# Side-chain changes in a nanobody modelled against CopC

The surface covered by this binder is a patch of strands and loops on CopC, a periplasmic copper homeostasis protein from Alphaproteobacteria, where nonpolar side chains lie beside lysines. The binder is a nanobody (VHH) of 126 residues. All structures and outcomes here are computed, and none is measured.

Target sequence: MRRVFVSAAAALLVVAGAANAHPKLVSATPATNATVAKPARVTLRFSEKLMPKFSGADLMMTGMNGMKHAPMKVASAATVAPDGRTLVITPKSPLGAGTYSVAWHVVSADTHRITGNHAFAVK

Starting binder sequence: QVQLVESGGGLVQAGGSLRLSCAASGRTSSLKLVGWFRQAQGKEREFVATILLKLGLTYYTNSVKGRFTISRDDATNTVYLQMNSLKPEDTAIYYCAAPEKLGDLNPDEAGDYAYWGQGTQVTVSS

Here is the predicted structure of the unmutated complex.
Amino acid sequence: MRRVFVSAAAALLVVAGAANAHPKLVSATPATNATVAKPARVTLRFSEKLMPKFSGADLMMTGMNGMKHAPMKVASAATVAPDGRTLVITPKSPLGAGTYSVAWHVVSADTHRITGNHAFAVK
Amino acid sequence: QVQLVESGGGLVQAGGSLRLSCAASGRTSSLKLVGWFRQAQGKEREFVATILLKLGLTYYTNSVKGRFTISRDDATNTVYLQMNSLKPEDTAIYYCAAPEKLGDLNPDEAGDYAYWGQGTQVTVSS
Repeated sequence: MRRVFVSAAAALLVVAGAANAHPKLVSATPATNATVAKPARVTLRFSEKLMPKFSGADLMMTGMNGMKHAPMKVASAATVAPDGRTLVITPKSPLGAGTYSVAWHVVSADTHRITGNHAFAVK
Repeated sequence: QVQLVESGGGLVQAGGSLRLSCAASGRTSSLKLVGWFRQAQGKEREFVATILLKLGLTYYTNSVKGRFTISRDDATNTVYLQMNSLKPEDTAIYYCAAPEKLGDLNPDEAGDYAYWGQGTQVTVSS
């Protein structure tokens, strides 16, 4: 009695990339809605290369002591990292405890523009 | 290959206005960005303004913000630089330029531009 194991696992990896349609936010530090201690910066990595002069962000504090308030702009600089794909937001002073949002906009090298928000908290 | 030709320079009194034109010809379908630069006598070429043609996004050097406006006419493959409230320090030869590709382009770096016009003189008298 012969057992024939036919394991034909044809994993067809369909790369369903919307090729060059829009840059997408791929990852962030701090992670979305994470609570972290004293982050030195916020990093936002995108699926495509960015044009630095047409890409940027504003950092806002949105709440304190468990209470939301109107967004208040926090002094920061936004730059594109040497990899050409990561927007780095560096606060000019250490961030206090509270909730924050980054309002970002990026333009890819193939001239697609998107905007978004990224939220996190500092403990 | 893209060819760029500037026009519209001249003599104007301080406080006056001029509009420069940059007419593009050749393989204009590959043209994605146009920058304006200027060079005063005895000085290095400096960045003035740029336009990302597809999106209409603009970027200006600080000394011209609020006074100069870069724009485009896609029907004629022409980019304009409207210069208002002109000052004697705006006196220079003005050049339009375009990069070969957008890749790692720094729009305010002249070395990243591959195609250049021959320039048009702007003279602002006091």

Numbering is sequential along each chain, with no antibody scheme. Initially, the binder's CDR2 loop sets L52 against target M51, F54 and T111, L55 against target V107, L57 against target F54, and Y59 against target K53. In CDR3, L102 meets target M51, P107 meets target K53, and D104 and D108 form salt bridges with target K49 and K53, respectively.

Every change is made in the binder. Each mutant is built on and compared with the working design, the best obtained up to that point.

## 1. L57H and L102N

The binder bearing L57H and L102N is predicted to engage the target less tightly than the working design does. The original leucines rest on target F54 and M51, respectively, and the mutant has no reliable pose. Polar replacements probably suit these greasy partners poorly, though their effects cannot be separated. Both leucines stay.

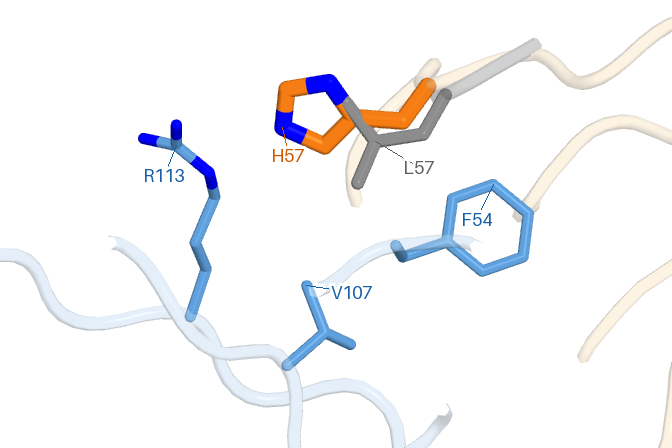
L57H near target F54, V107 and R113, with the old side chain gray, the new one orange and target residues blue. Here and below, any dashes link polar atoms that lie close in one sampled model; the text follows the consensus of the predictions, so the two can differ.

## 2. L33Y and L52F

Against the target, the L33Y/L52F mutant performs far worse in the model than the working design. Binder L33, in CDR1, only grazes target M51 and F54, whereas L52 nestles among these and T111. Aromatic rings may crowd this space, but the placement is too uncertain to show a clash. Neither change is kept.

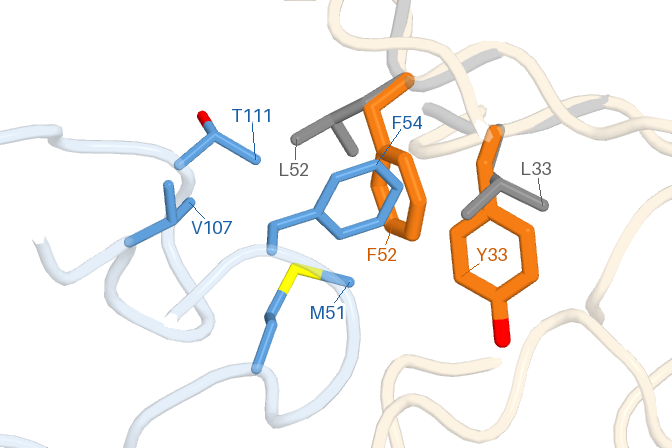
L52F and L33Y near target M51, F54, V107 and T111, with the mutant laid onto the earlier design's pose.

## 3. Y59E and N106W

In this model, Y59E with N106W appears to leave the binder much worse at binding. Binder Y59 lies along target K53, which N106 just brushes. Glutamate could complement the lysine's charge, but it gives up a broad ring, while tryptophan adds bulk at the periphery. No dependable complex emerges, and the pair is dropped.

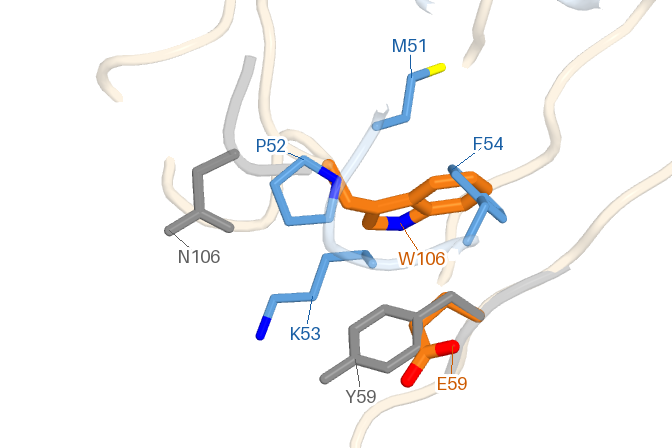
Y59E and N106W near target M51, P52, K53 and F54, with the mutant superposed on the earlier design's pose.

## 4. L57W and D108Q

The L57W/D108Q mutant is set aside, with far weaker predicted binding. A large indole replaces the leucine touching target F54, and a neutral amide replaces the aspartate paired with target K53. Either bulk or lost charge could be responsible, and the model cannot place the binder firmly enough to tell.

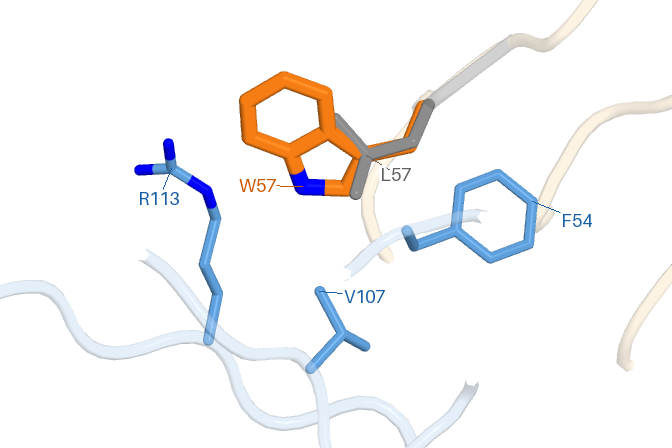
L57W beside target F54, V107 and R113.

## 5. L57Y and D108Q

Grafting L57Y and D108Q onto the working design greatly loosens its predicted grip. The smaller ring of tyrosine opposite target F54 also fails to yield a settled pose. Because this mutant shares with the previous one the loss of the charge facing target K53, the aromatics alone cannot be blamed. It is discarded.

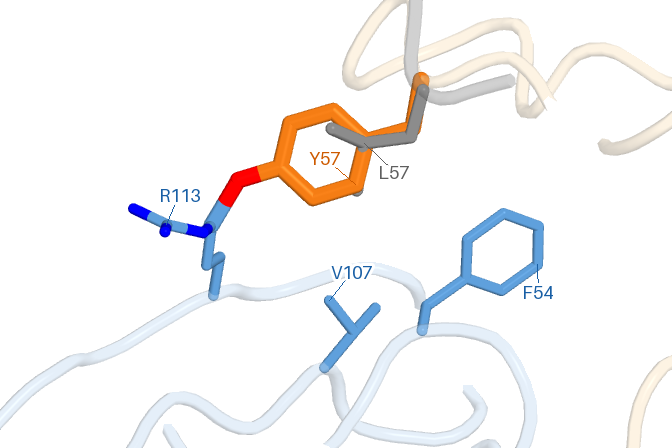
L57Y beside target F54, V107 and R113.

## 6. L52F and L57S

With L52F and L57S, the binder is expected to engage the target far less tightly than the working design does. Both original leucines touch target F54. Enlarging one while making the other small and polar plausibly spoils the fit around that ring, although the new contacts are unresolved. The leucines are retained.

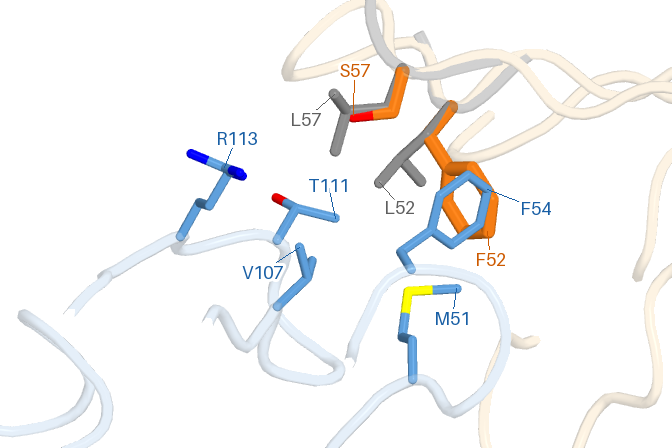
L52F and L57S near target M51, F54, V107, T111 and R113, with the mutant overlaid on the earlier design's pose.

## 7. L52Q, K54M and L102I

The L52Q/K54M/L102I mutant performs far worse against the target in the prediction. Glutamine brings a polar amide to the site among target M51, F54 and T111. Methionine removes a charge that skims target D110, T111 and H112, and isoleucine reshapes the side chain on target M51. Burying the amide may be costly, but without a trustworthy pose this remains conjecture. None is adopted.

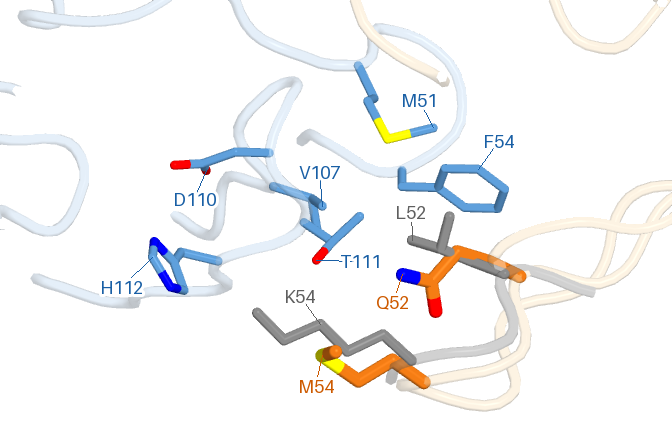
L52Q and K54M near target M51, F54, V107, D110, T111 and H112.

## 8. P107V and A114D

In this model, P107V with A114D appears to leave the binder better at binding. The new valine lies against target K53 as the proline did, and binder Y59 now also reaches target F54. Binder position 114 makes no lasting contact before or after. Releasing the proline's backbone constraint may let CDR3 settle while keeping a nonpolar contact, though neither change is tested alone. Both enter the working design.

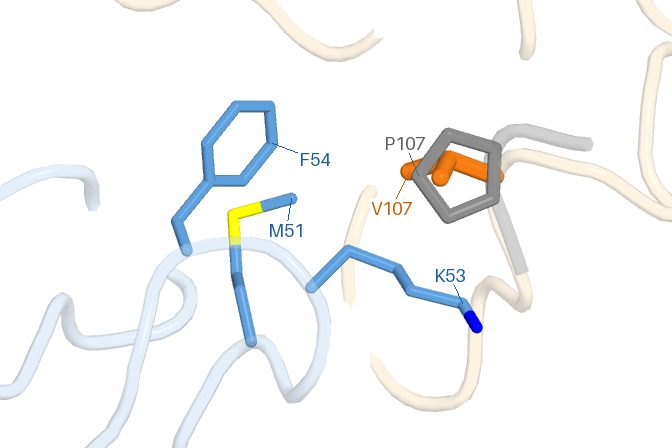
P107V beside target M51, K53 and F54.

## 9. L57F, T58P and Y59D

The L57F/T58P/Y59D mutant is predicted to bind far more weakly and is dropped. In the working design, binder L57 contacts target F54, T58 grazes it, and Y59 spans it and target K53. Proline may distort this stretch, while aspartate offers little of tyrosine's surface. The model finds no convincing arrangement for the complex.

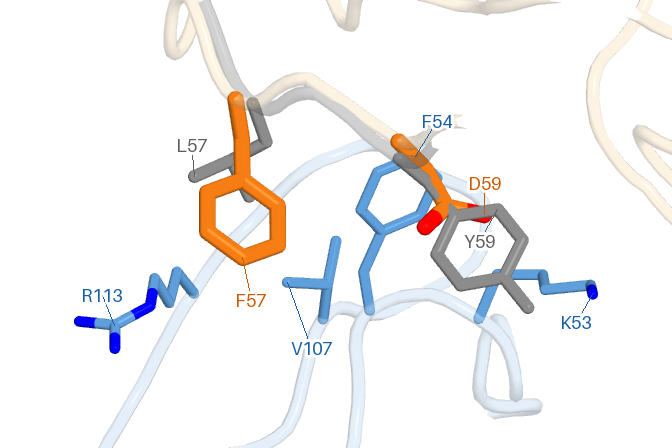
L57F and Y59D near target K53, F54, V107 and R113.

## 10. Y59I and L102E

Introducing Y59I and L102E sharply loosens the modelled grip on the target. Isoleucine replaces the flat ring lying on target K53 and F54, and glutamate puts a charge where leucine met target M51. Either could weaken nonpolar packing, but the mutant's position is poorly defined. The working design stands.

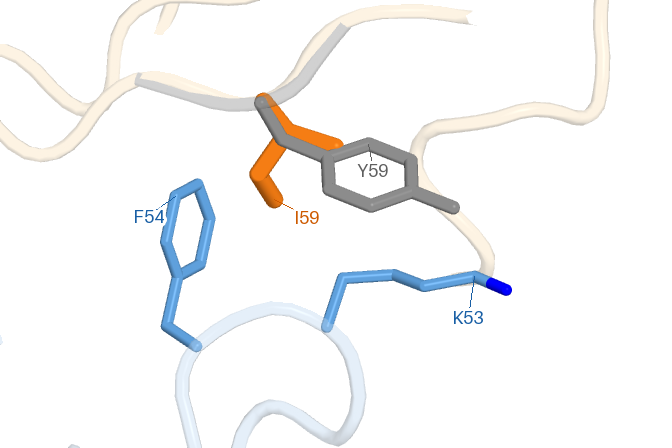
Y59I near target K53 and F54, with the mutant laid onto the earlier design's pose.

## 11. K54R, Y59R and D108I

The binder bearing K54R, Y59R and D108I is predicted to engage the target far less tightly. Binder R54 hydrogen-bonds to the side chain and backbone of target T111, which the lysine only skimmed. Binder R59 still covers target K53 and F54 and hydrogen-bonds to the K53 backbone, but brings positive charge close to that lysine. Binder I108 loses the salt bridge to it. Repulsion with no compensating acid may outweigh the new bonds, and the mutant is rejected.

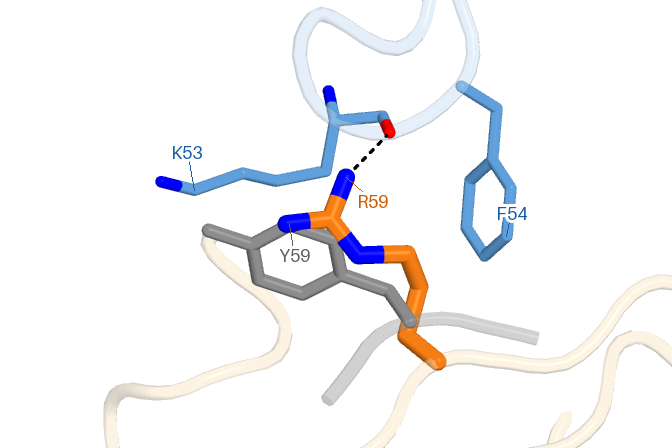
Y59R beside target K53 and F54.

## 12. G103I and D108E

Against the target, the G103I/D108E mutant performs better in the model than the working design. Binder I103 rests on target A109, which the glycine scarcely reached, and L102 now meets A109 too. Binder E108 keeps the negative charge but only brushes target K53, so the salt bridge is evidently not essential. Added nonpolar contact is a plausible, though unisolated, source of the gain. Both changes are carried forward.

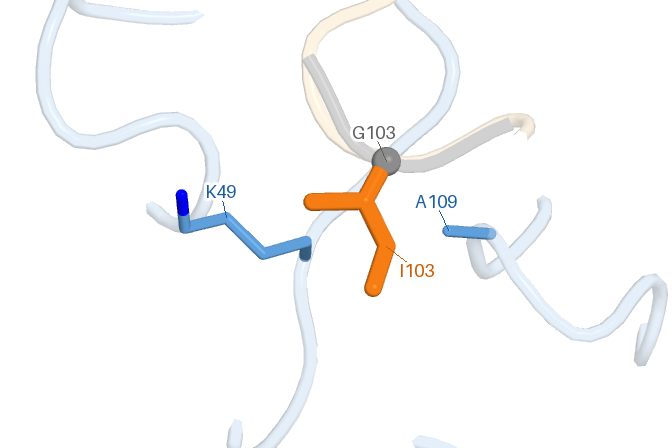
G103I near target K49 and A109, with the old binder laid onto the new pose.

## 13. L31I and E109K

In this model, L31I with E109K appears to leave the binder no better or worse at binding. Neither the CDR1 position nor the CDR3 position contacts the target consistently, before or after, which may explain why even a charge reversal is tolerated. Binder Y59 gains a hydrogen bond to target K53 without evident benefit. The working design is unchanged.

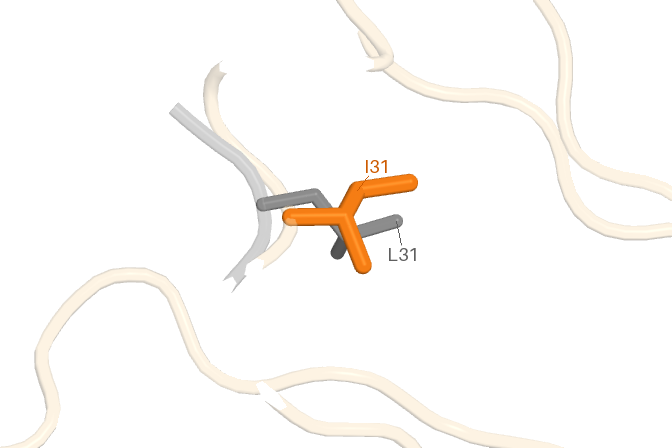
L31I, with no target residue close enough to be drawn.

## 14. L33Y and L57V

The L33Y/L57V mutant is left behind, with much weaker computed binding. Binder Y33 presses on target M51, which the leucine only grazed, and the shorter V57 still touches target F54. Binder L105 also gains contact with M51, and binder K54 hydrogen-bonds to target H112. However, L102 leaves target M51 and I103 leaves target A109, suggesting that the tyrosine may displace useful CDR3 packing.

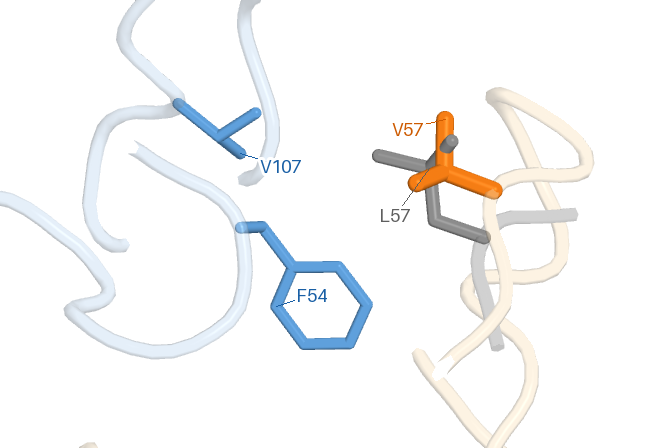
L57V beside target F54 and V107.

## 15. L52M and Y59E

Adding L52M and Y59E to the working design loosens its predicted grip. Binder M52 keeps the leucine's contacts with target M51, F54 and T111 and extends to target V107. Binder E59 touches F54 but loses the contact with target K53, forming no salt bridge in exchange. Losing the ring or introducing a more flexible chain could explain the decline. Neither is kept.

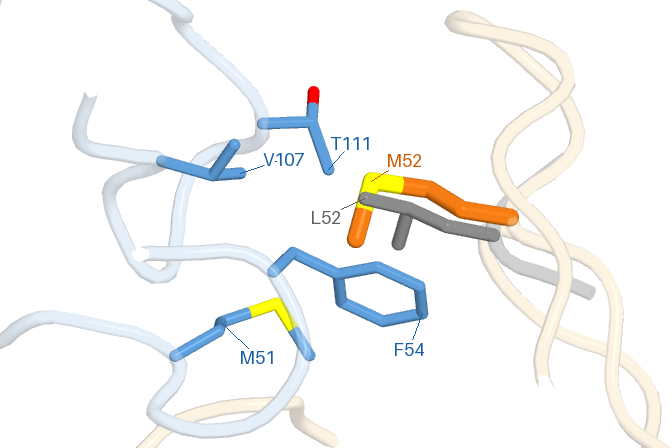
L52M among target M51, F54, V107 and T111.

## 16. L52I, N106D and E109K

The binder bearing L52I, N106D and E109K is predicted to engage the target more tightly than the working design does. Binder I52 keeps the contacts with target M51, F54 and T111, while binder positions 106 and 109 have no persistent partner before or after. Binder K54 gains a hydrogen bond to the backbone of target T111, and L55 now rests on that threonine. Isoleucine's branching may seat CDR2 more snugly, but its contribution is not isolated. All three join the working design.

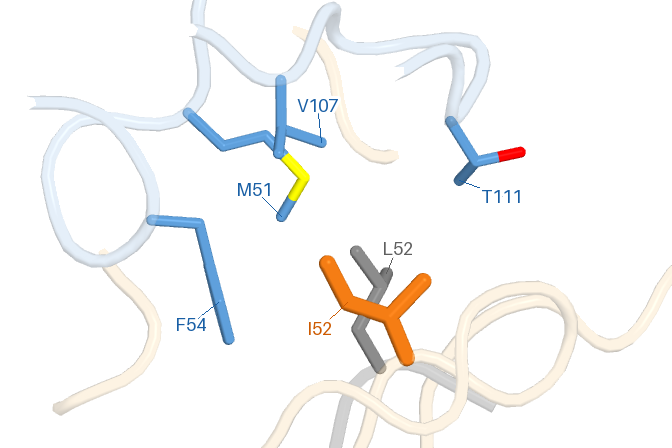
L52I among target M51, F54, V107 and T111.

## 17. K54I, V107L and E108Y

Against the target, the K54I/V107L/E108Y mutant performs far worse in the prediction. Isoleucine lacks the amine with which binder K54 hydrogen-bonds to target H112 and the T111 backbone. The other changes add bulk and remove a negative charge beside target K53, which binder V107 contacts and E108 brushes. No credible pose remains to distinguish these costs, and the mutant is dropped.

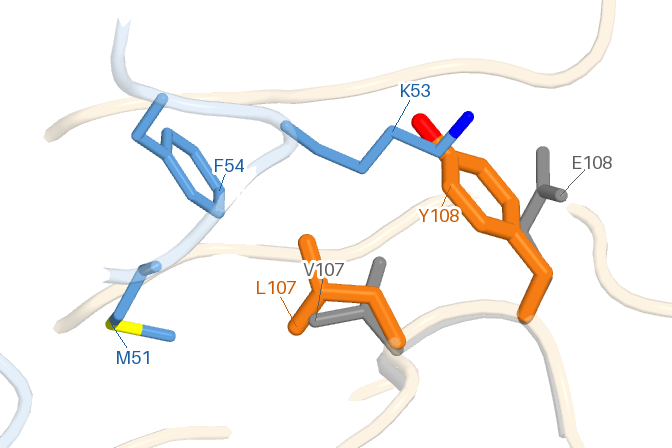
V107L and E108Y near target M51, K53 and F54, with the mutant superposed on the earlier design's pose.

## The resulting design

The best design overall is mutant 16, which carries L52I, G103I, N106D, P107V, D108E, E109K and A114D. Its interface is confidently modelled, and its predicted binding is far better than that of the starting nanobody.

Final binder sequence: QVQLVESGGGLVQAGGSLRLSCAASGRTSSLKLVGWFRQAQGKEREFVATIILKLGLTYYTNSVKGRFTISRDDATNTVYLQMNSLKPEDTAIYYCAAPEKLIDLDVEKAGDYDYWGQGTQVTVSS

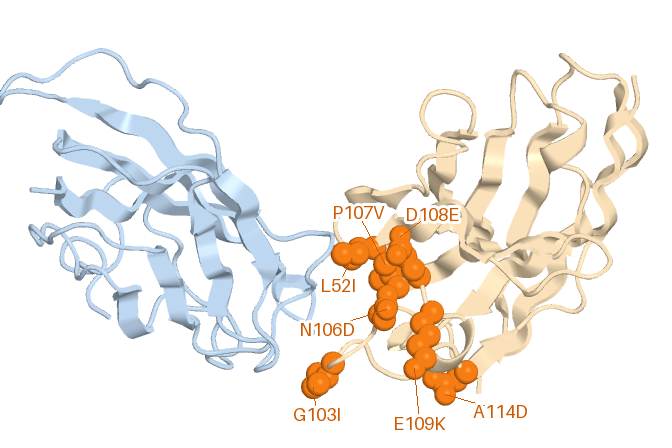
The whole final complex, with the target pale blue, the binder pale orange and side chains that differ from the start as orange spheres.

## What the predictions favor

The predictions favor medium-sized aliphatic side chains over the target's nonpolar patch. Binder I52 sits among target M51, F54 and T111, with T50 and L57 also on F54 and L55 on target V107 and T111. From CDR3, L102 covers target M51 and joins I103 on target A109.

Target K53 is best served by the ring of binder Y59, which also reaches F54, and by valine at binder position 107. An acid at binder position 108 accompanies every improvement, even without a salt bridge. Binder D104 pairs with target K49, though it is never varied, and binder K54 donates hydrogen bonds to target H112 and the T111 backbone.

Since every mutant combines changes, the cautions are inferences. The predictions argue against aromatic bulk at binder positions 33, 52 and 57, polar groups at 52, 57 and 102, replacement of Y59, and added positive charge close to target K53. New hydrogen bonds do not appear to compensate for disturbed packing or nearby like charges.